The target is a protein from Bacillales that contains a tetratricopeptide repeat group 5 domain, and the sequence shown may be just one domain of it. The binding site is a largely helical surface that combines hydrophobic patches with charged side chains. The binder is an antibody Fv with a heavy and a light chain.

Target sequence: MNTKSNFRERLNKAIALREDGRAKQDMAILKEARDLLLNMSKDHPDNAEINYQIGIAYDNSGLNNKAIPYYVKSIDQGLSGSDLQRCLFGLKACSAPLSIRIFACGGFST

Starting design: VH: QVHLVQSGAEVKEPGSSVTVSCKASGGTFRVLGISWVRQAPGQGLEWMGGIFPISDTRTSAQRFQGRVTFTADESTTTVYMDLSSLRSDDTAVYYCAREGPVVSESDSDIVSAHLDSWGQGTLVTVSS VL: EIVMTQSPATLSLSSGERATLSCRASRSIDLLVAWYQQKPGQAPRLLIYDTSTRATGFSARFAGSGSGTEFTLTISSLQSEDSAIYYCQQGELLDTLTFGQGTKVEIK

This is the structural model for those sequences.
């Protein structure tokens, strides 16, 4: 079986779990999704999409500072398309001064 | 790889201003955090402040507030440091440096900064 | 404001000896520390980040450790190319950064 086939399935499951956690505003589910993504990143350390999803998982959990290095790393690794546009928006929001952050996207602040 | 190339050495008179440029290549300019660090002759490193262009976030060390300004030009991928009201103890080598994208599995929202790429330095001499 | 105090100011050792450089924070910090190496006429170079993670291109002879107020850089077998000034640094992303005053390492 092709490892990229298994990779996509694992990633889609982790993304779905994160989206479920965000929808329910459930920090335990968000942490579980983040832990799955972090485990995947050990097997795929240079994968931009995984780092991007980890950034979103931290962002959804209100851990805005933590999201920043993951967003930056995903862009450095060649994140593209609509994911890149969303990442740039999230990065701008997470790195903004505190007074502006109250309007940031990603998770429970909206 | 991010590479930072700075403008050339300058000789300035007391009371004047200086602008040091830092052109970035490699990486994505909008997401480069750039700090400025100076070093007087025979002295240690002194952080002056920095800029994160995507959010236009600027931070200055307390002792330079009111005298230093950081700007960014995305079209030329260049960051600028402007230091005004120069005095002889501003004689130093001025470095720009990138805040690196350090990833961590920690559950804490505390993220340490480090400077992983440095420009070659710009000597600014303020005559007595 | 946090002050980072390095000791000793100068460490003069023979080739092959173990060098131990100290960096103390003026109060306990949860932040992780970086170390830089600077040779004469050159820009500083990132050596250690996250207190103990070695930057690319440095030998395993360099090791960092510490927490709270006390941080240490160790060079296990000093080589002639290690003659430099070493700086510790702390600070949060997008916030104030603070350097120690430096420790000069010399080879006798």
């Amino acid at each position: 079986m092709n490892t990229k086939s298994n990779f996509r399935e694992r990633l889609n499951k982790a993304i779905a779990l994160r989206e479920d956690g965000r929808a329910k505003q459930d920090m335990a589910i968000l942490k579980e999704a983040r832990d799955l993504l972090l485990n995947m990143s050990k097997d795929h350390p240079d994968n931009a999409e995984i780092n991007y999803q980890i950034g979103i998982a931290y962002d959804n959990s209100g851990l805005n500072n933590k999201a920043i290095p993951y967003y930056v790393k995903s862009i450095d690794q060649g994140l593209s398309g609509s994911d890149l546009q969303r990442c740039l928006f999230g990065l701008k929001a997470c790195s903004a001064p505190l007074s502006i952050r109250i309007f940031a996207c990603g998770g429970f602040s909206t | 790889q991010v590479h930072l190339v700075q403008s050339g050495a300058e000789v300035k008179e007391p009371g004047s201003s200086v602008t040091v440029s830092c052109k970035a290549s490699g990486g994505t300019f909008r997401v480069l955090g750039i700090s400025w660090v100076r070093q007087a002759p025979g002295q240690g490193l002194e952080w002056m402040g920095g800029i994160f262009p995507i959010s236009d976030t600027r931070t200055s060390a307390q002792r330079f507030q009111g005298r230093v300004t950081f700007t960014a030009d995305e079209s030329t991928t260049t960051v600028y440091m402007d230091l005004s009201s120069l005095r002889s103890d501003d004689t130093a080598v001025y470095y720009c440096a990138r805040e690196g994208p350090v990833v961590s599995e920690s559950d804490s929202d505390i993220v340490s900064a480090h400077l992983d790429s440095w420009g070659q330095g710009t000597l600014v001499t303020v005559s007595s | 404001e946090i002050v980072m105090t390095q000791s000793p100011a100068t460490l003069s050792l023979s080739s092959g000896e173990r060098a131990t450089l100290s960096c103390r924070a003026s109060r306990s910090i949860d932040l992780l520390v970086a170390w830089y190496q600077q040779k004469p006429g050159q820009a500083p170079r990132l050596l250690i980040y996250d207190t103990s993670t070695r930057a690319t291109g440095f030998s395993a002879r360099f090791a960092g450790s510490g927490s709270g107020t006390e941080f240490t850089l160790t060079i296990s077998s000093l080589q002639s190319e290690d003659s430099a000034i070493y700086y510790c640094q702390q600070g949060e992303l997008l916030d104030t950064l603070t350097f120690g005053q430096g420790t000069k390492v010399e080879i006798k």

Residues are numbered sequentially along each chain, not by an antibody scheme. At the start, heavy CDR-H1 and CDR-H2 meet the target around Ile75, Leu91 and Ser95, while the long CDR-H3 stretches across Lys66, Pro69 and Tyr70 toward Arg34. Light CDR-L3 touches target Ile68 and Ser95. All structures and binding effects described here are computed estimates that only experiments could confirm.

The model suggests that heavy Arg98Gly leaves affinity for the target lower than before. In CDR-H3, Arg98 forms a salt bridge with target Asp76, and glycine has no side chain to replace it. Further along the loop, heavy Asp107 also loses its salt bridge to target Arg34, so the arginine may help position the loop as well as supply a charge. The starting sequence remains the working design.

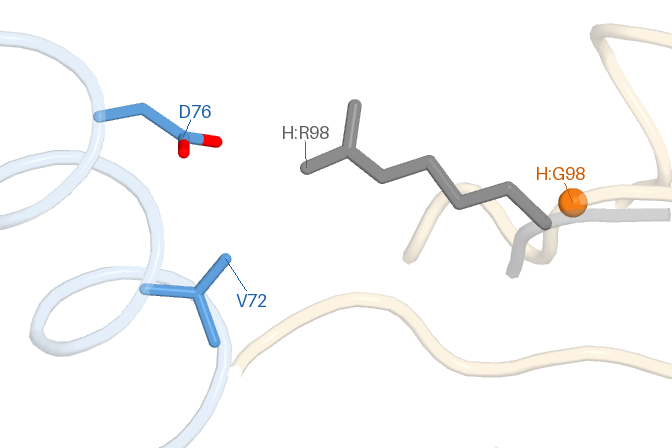
Heavy Arg98Gly is shown near target Val72 and Asp76, with the old side chain in gray, the new one in orange and target residues in blue. Only one of the repeated predictions is pictured each time, with dashes for its possible hydrogen bonds; a bond that most other predictions lack is treated as absent in the text.

There is reason to expect that heavy Val31Ile + Val103Leu makes binding stronger. Ile31 in CDR-H1 meets the same target residues as the valine did: Val72, Ile75 and Leu91. Leu103 in CDR-H3 likewise stays against target Pro69, Tyr70 and Lys73. Each mutation adds one carbon, which plausibly fills these surfaces better, although their contributions cannot be separated. The heavy backbone also gains hydrogen bonds to target Tyr58 and Lys66, while heavy Glu105 gives up a salt bridge to target Lys42. This mutant becomes the working design.

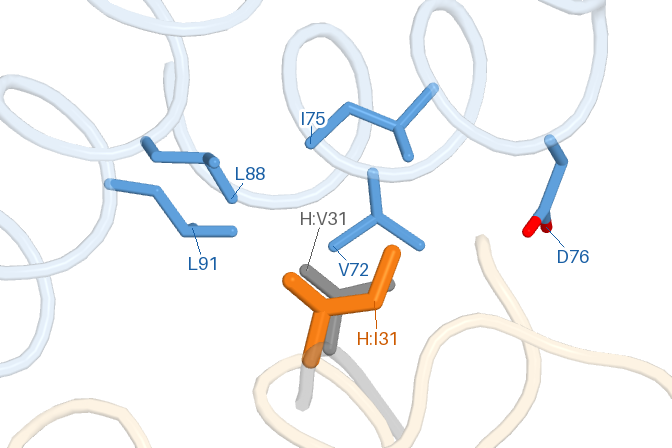
Heavy Val31Ile is shown with target Val72, Ile75, Asp76, Leu88 and Leu91.

The binder bearing heavy Ser108Pro + Val111Gln is predicted to engage the target far less tightly than the working design does. At position 108 of CDR-H3, a backbone hydrogen bond to target Lys66 gives way to contact with Leu38. Val111 rests against target Asn65, Lys66 and Pro69, whereas the polar glutamine keeps only Lys66. Heavy Ser104 also loses its hydrogen bonds to target Tyr58, Lys66 and Tyr70, suggesting a wider disturbance of the loop. Neither mutation is kept.

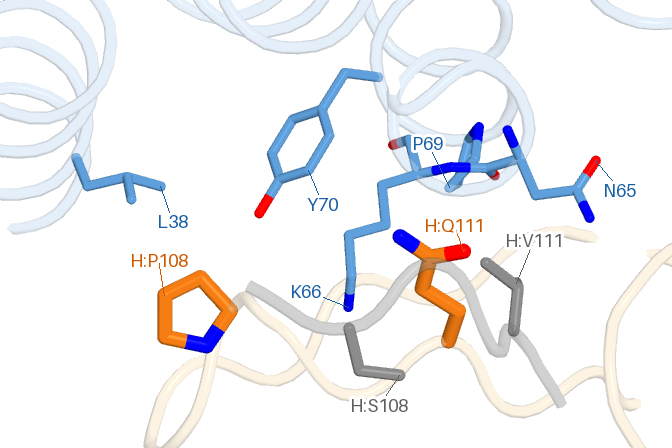
Heavy Ser108Pro + Val111Gln is shown with target Leu38, Asn65, Lys66, Pro69 and Tyr70.

Heavy Ser104Pro, modelled against the target, gives a loss in affinity. This CDR-H3 serine bonds to target Tyr58 and Tyr70 through its backbone and to Lys66 through its hydroxyl. Proline, which has neither a hydroxyl nor an amide hydrogen, lies against Pro69 and Tyr70 instead, and neighboring heavy residues lose hydrogen bonds too. In this setting the nonpolar contact apparently fails to repay the lost bonds, and the working design stands.

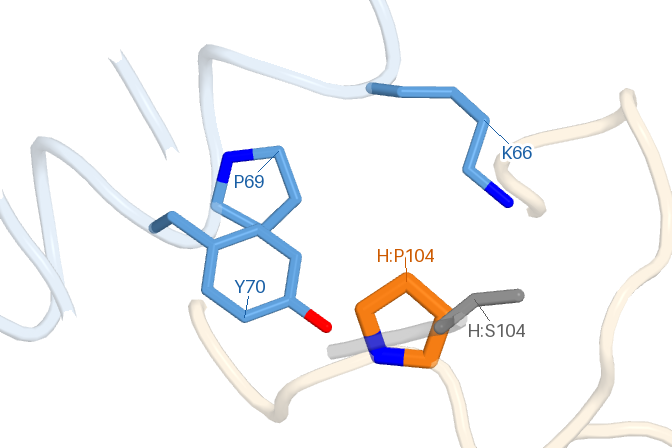
Heavy Ser104Pro is shown with target Lys66, Pro69 and Tyr70.

The binder with heavy Leu103Phe + Asp109Val is predicted to underperform the working design by a wide margin. Phenylalanine retains the leucine's target neighbors, but the adjacent heavy Ser104 loses its hydrogen bonds. Asp109, also in CDR-H3, accepts hydrogen bonds from the backbone of target Asn64, Asn65 and Lys66, a role well suited to a carboxylate. Valine cannot do this and only grazes Asn65. Either mutation could be costly, and both are dropped.

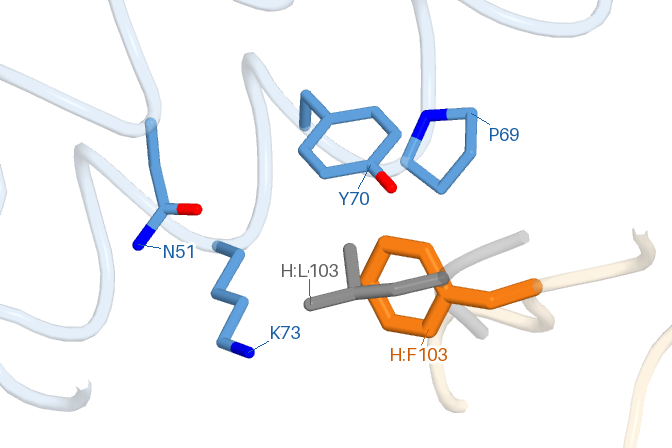
Heavy Leu103Phe is shown with target Asn51, Pro69, Tyr70 and Lys73.

The model suggests that heavy Phe52Tyr + light Leu94Lys lowers affinity. Tyr52 in CDR-H2 stays beside target Ser95 but loses the phenylalanine's contact with Leu91, perhaps because a hydroxyl is unwelcome at this hydrophobic spot. Lys94 in CDR-L3 keeps the leucine's contact with Ser95 and adds hydrogen bonds to target Asn65 and the backbone of Cys94 and Ala96. Such bonds must compete with water and need not bring a net gain. The working design is unchanged.

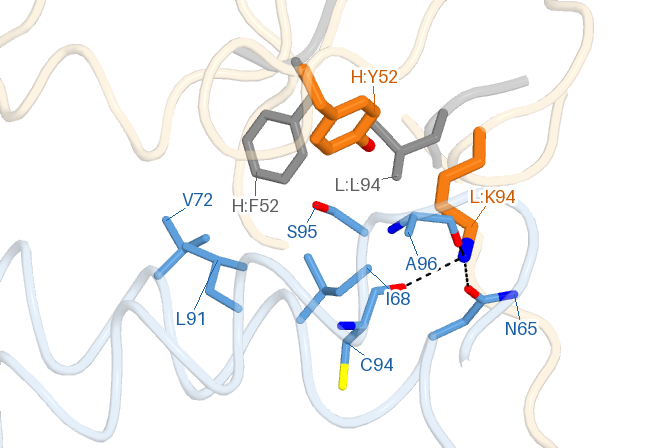
Heavy Phe52Tyr + light Leu94Lys is shown with target Asn65, Leu91, Cys94, Ser95 and Ala96.

There is reason to expect that heavy Leu103Phe + light Leu94Ser makes binding much weaker. The small serine loses the light chain's hold on target Ser95. Phe103 again sits against target Pro69, Tyr70 and Lys73, and again heavy Ser104 loses its hydrogen bonds. The repetition suggests that the bulky ring displaces the adjoining loop, though it is not tested alone. Both leucines stay.

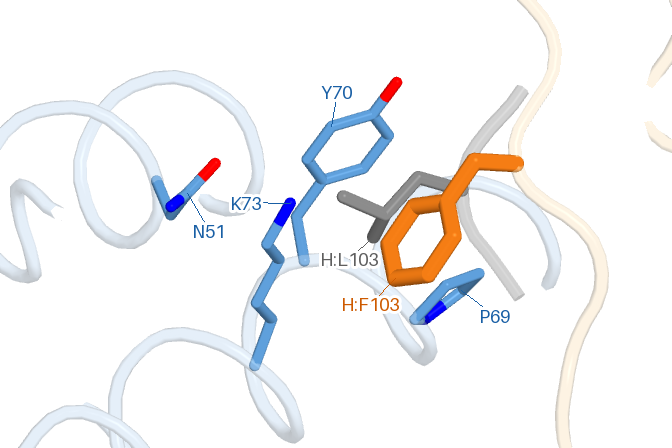
Heavy Leu103Phe is shown beside target Asn51, Pro69, Tyr70 and Lys73.

The binder bearing heavy Ser55Thr + Asp107Asn is expected to engage the target far less tightly than the working design. Ser55 in CDR-H2 hydrogen-bonds to both the side chain and the backbone of target Ser95. Threonine gains contact with Leu91 but makes neither bond, possibly because its methyl group misaligns the hydroxyl, and heavy Thr57 loses its own bond to Ser95. In CDR-H3, the neutral Asn107 trades salt bridges with target Lys31 and Arg34 for a hydrogen bond to Arg34. With polar contacts eroded in both loops, neither mutation can be singled out, and neither is kept.

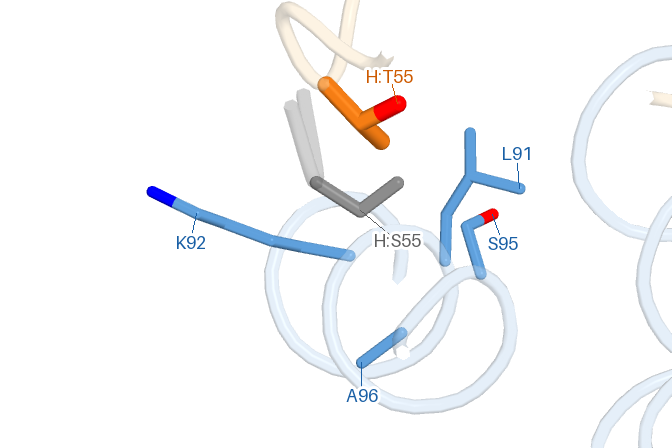
Heavy Ser55Thr is shown with target Leu91, Lys92, Ser95 and Ala96.

Heavy Ile31Arg + Ile54Val brings a computed loss in affinity. Arg31 forms a salt bridge with target Asp76 and still touches Ile75, but abandons Val72 and Leu91. In CDR-H2, the shorter Val54 keeps target Leu91 and Lys92 but no longer reaches Leu88. The lost hydrophobic contact seems to outweigh the added charge pairing, even with heavy Glu105 rejoining target Lys42. Both isoleucines remain.

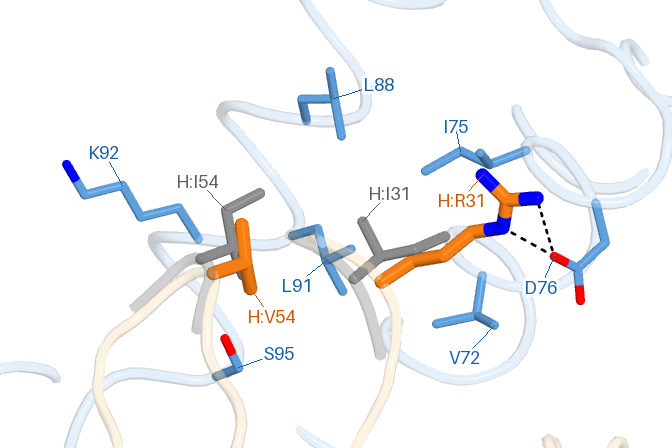
Heavy Ile31Arg + Ile54Val is shown with target Val72, Ile75, Asp76, Leu88, Leu91 and Lys92.

The binder with heavy Val102Ser is predicted to outbind the working design. Valine and serine at this CDR-H3 position both merely brush target Pro69, so the contacts do not explain the gain. A small polar residue may simply suit the loop's shape or exposure to water. This mutant becomes the working design.

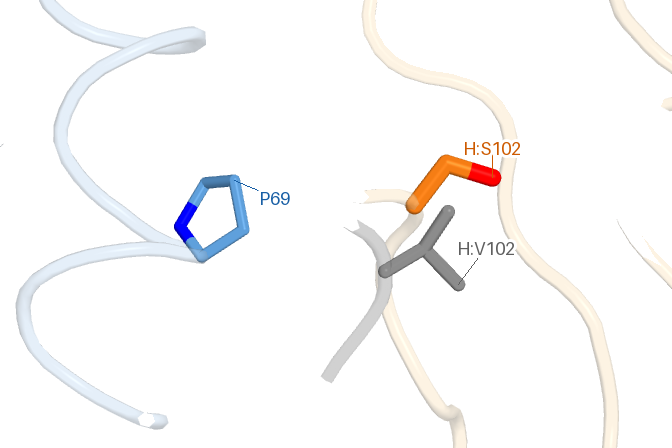
Heavy Val102Ser is shown beside target Pro69.

The model suggests that heavy Ile54Thr + Thr57Gln leaves affinity lower than before. Like valine, threonine at position 54 falls short of target Leu88, and it also brings a hydroxyl next to Leu91. The longer Gln57 gives up the hydrogen bond to the backbone of target Ser95 and makes only glancing contact with Ser95 and Pro97. CDR-H2 thus appears to lose both hydrophobic and polar support, and the pair is set aside.

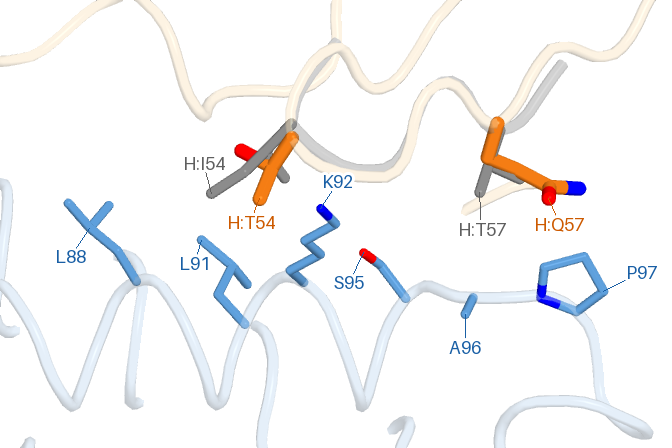
Heavy Ile54Thr + Thr57Gln is shown with target Leu88, Leu91, Lys92, Ser95 and Pro97.

There is reason to expect that heavy Ser104Pro, now in the presence of Ser102, makes binding weaker. The proline keeps a backbone hydrogen bond to target Tyr70 and rests against Lys66, but the serine's bonds to Tyr58 and Lys66 disappear. That exchange again seems unfavorable, and the working design stands.

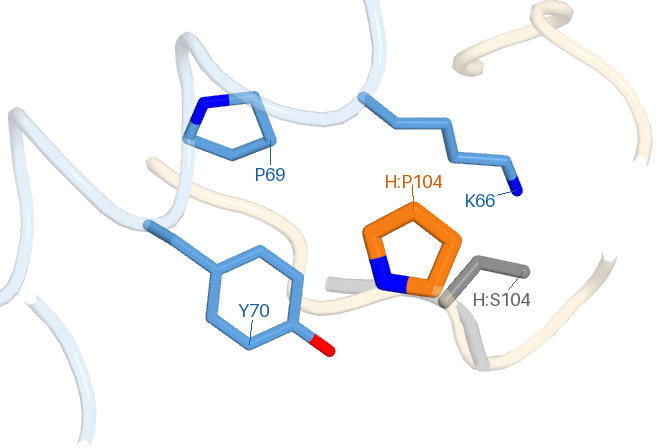
Heavy Ser104Pro is shown near target Lys66, Pro69 and Tyr70.

The binder bearing heavy Pro101Phe + Ser104Pro is predicted to engage the target more tightly than the working design. Phe101 in CDR-H3 touches target Pro69, as the proline it replaces did. Pro104 now preserves the backbone hydrogen bonds to target Tyr58 and Tyr70 while nestling against both rings, Lys66 and Pro69. The backbones of heavy Asp107 and Asp109 gain bonds to Lys66, although heavy Ser106 loses its hydrogen bonds. Because Ser104Pro alone is unfavorable in the same background, Phe101 makes the difference, perhaps by letting the loop settle so that Pro104 fits. Its effect without Pro104 is unknown. Both mutations enter the working design.

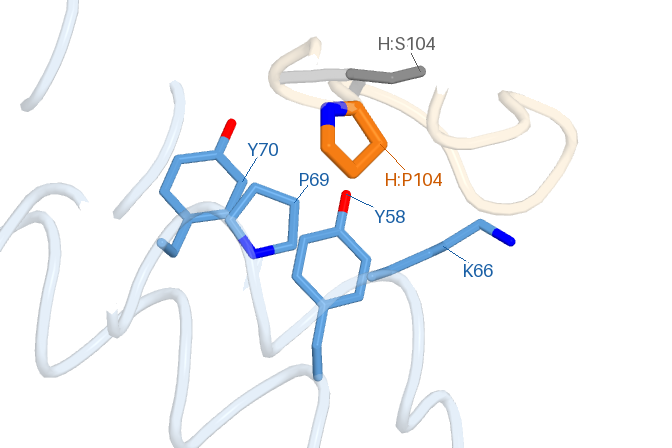
Heavy Ser104Pro is shown with target Tyr58, Lys66, Pro69 and Tyr70.

Heavy Leu103Ile + Pro104Tyr, modelled against the target, gives a loss in affinity. Isoleucine keeps the leucine's partners. Tyrosine, however, exchanges the proline's close fit and its bonds to target Tyr58 and Tyr70 for a backbone hydrogen bond to Lys66, and heavy Asp107 and Asp109 lose their backbone bonds to that lysine. The large ring may not fit here, though the isoleucine's branching could also alter the loop. Neither is adopted.

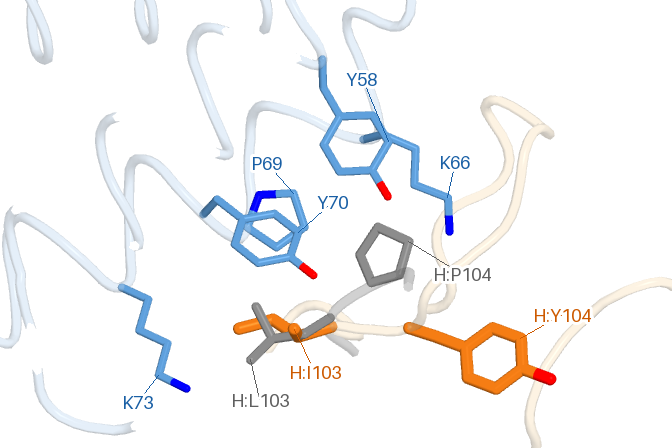
Heavy Leu103Ile + Pro104Tyr is shown with target Tyr58, Lys66, Pro69, Tyr70 and Lys73.

The binder with heavy Ser106Gly + Val111Leu is expected to fall far short of the working design. Gly106 gains a backbone hydrogen bond to target Tyr58, which the serine only skims, while Leu111 keeps Pro69 but swaps Lys66 for Asn65. Elsewhere, heavy Pro104 loses its bond to Tyr58 and heavy Arg98 its salt bridge to target Asp76. Added flexibility, added bulk or both may shift CDR-H3, and the pair is discarded.

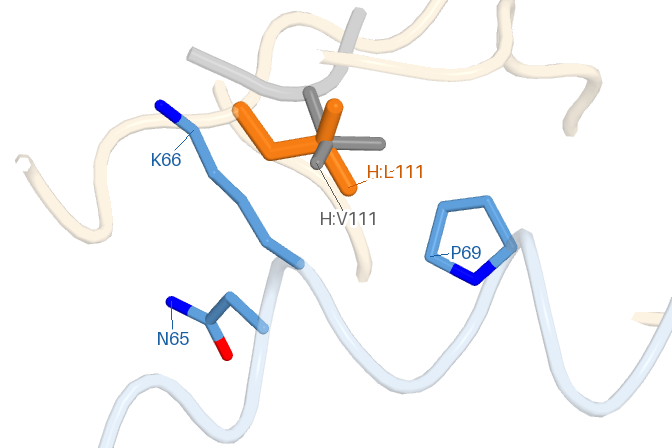
Heavy Val111Leu is shown with target Asn65, Lys66 and Pro69.

The best design overall carries heavy Val31Ile + Pro101Phe + Val102Ser + Val103Leu + Ser104Pro, with the light chain unchanged. Its interface is modelled with confidence, and it is predicted to bind far better than the starting design.

Final design: VH: QVHLVQSGAEVKEPGSSVTVSCKASGGTFRILGISWVRQAPGQGLEWMGGIFPISDTRTSAQRFQGRVTFTADESTTTVYMDLSSLRSDDTAVYYCAREGFSLPESDSDIVSAHLDSWGQGTLVTVSS VL: EIVMTQSPATLSLSSGERATLSCRASRSIDLLVAWYQQKPGQAPRLLIYDTSTRATGFSARFAGSGSGTEFTLTISSLQSEDSAIYYCQQGELLDTLTFGQGTKVEIK

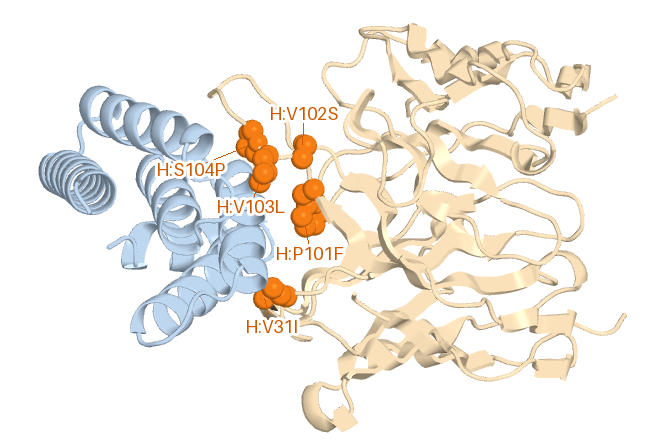
The whole final complex is shown with the target in pale blue, the binder in pale orange and the side chains that differ from the start as orange spheres.

Against this target, the predictions favor hydrophobic cover for Val72, Ile75, Leu88 and Leu91, supplied by heavy Ile31, Phe52 and Ile54. Target Ser95 is best served by the small hydroxyl side chains of heavy Ser55 and Thr57, with light Leu94 alongside. In CDR-H3, the favored charges are Arg98 opposite target Asp76 and Asp107 opposite target Arg34, with Asp109 retained near target Lys66. The surface around target Pro69 and Tyr70 suits moderately sized nonpolar residues at heavy 103 and 111, a serine at heavy 102, and heavy Pro104 only when accompanied by Phe101.

The predictions argue against removing those charges, placing aromatic rings at heavy 103 or 104, shortening heavy Ile54, or trading hydrophobic contact for new polar bonds. Most of these cautions come from paired mutations, so they are less certain for any single position. Above all, the predictions favor side chains that fill the surface while letting CDR-H3 keep its hydrogen bonds to target Tyr58, Lys66 and Tyr70.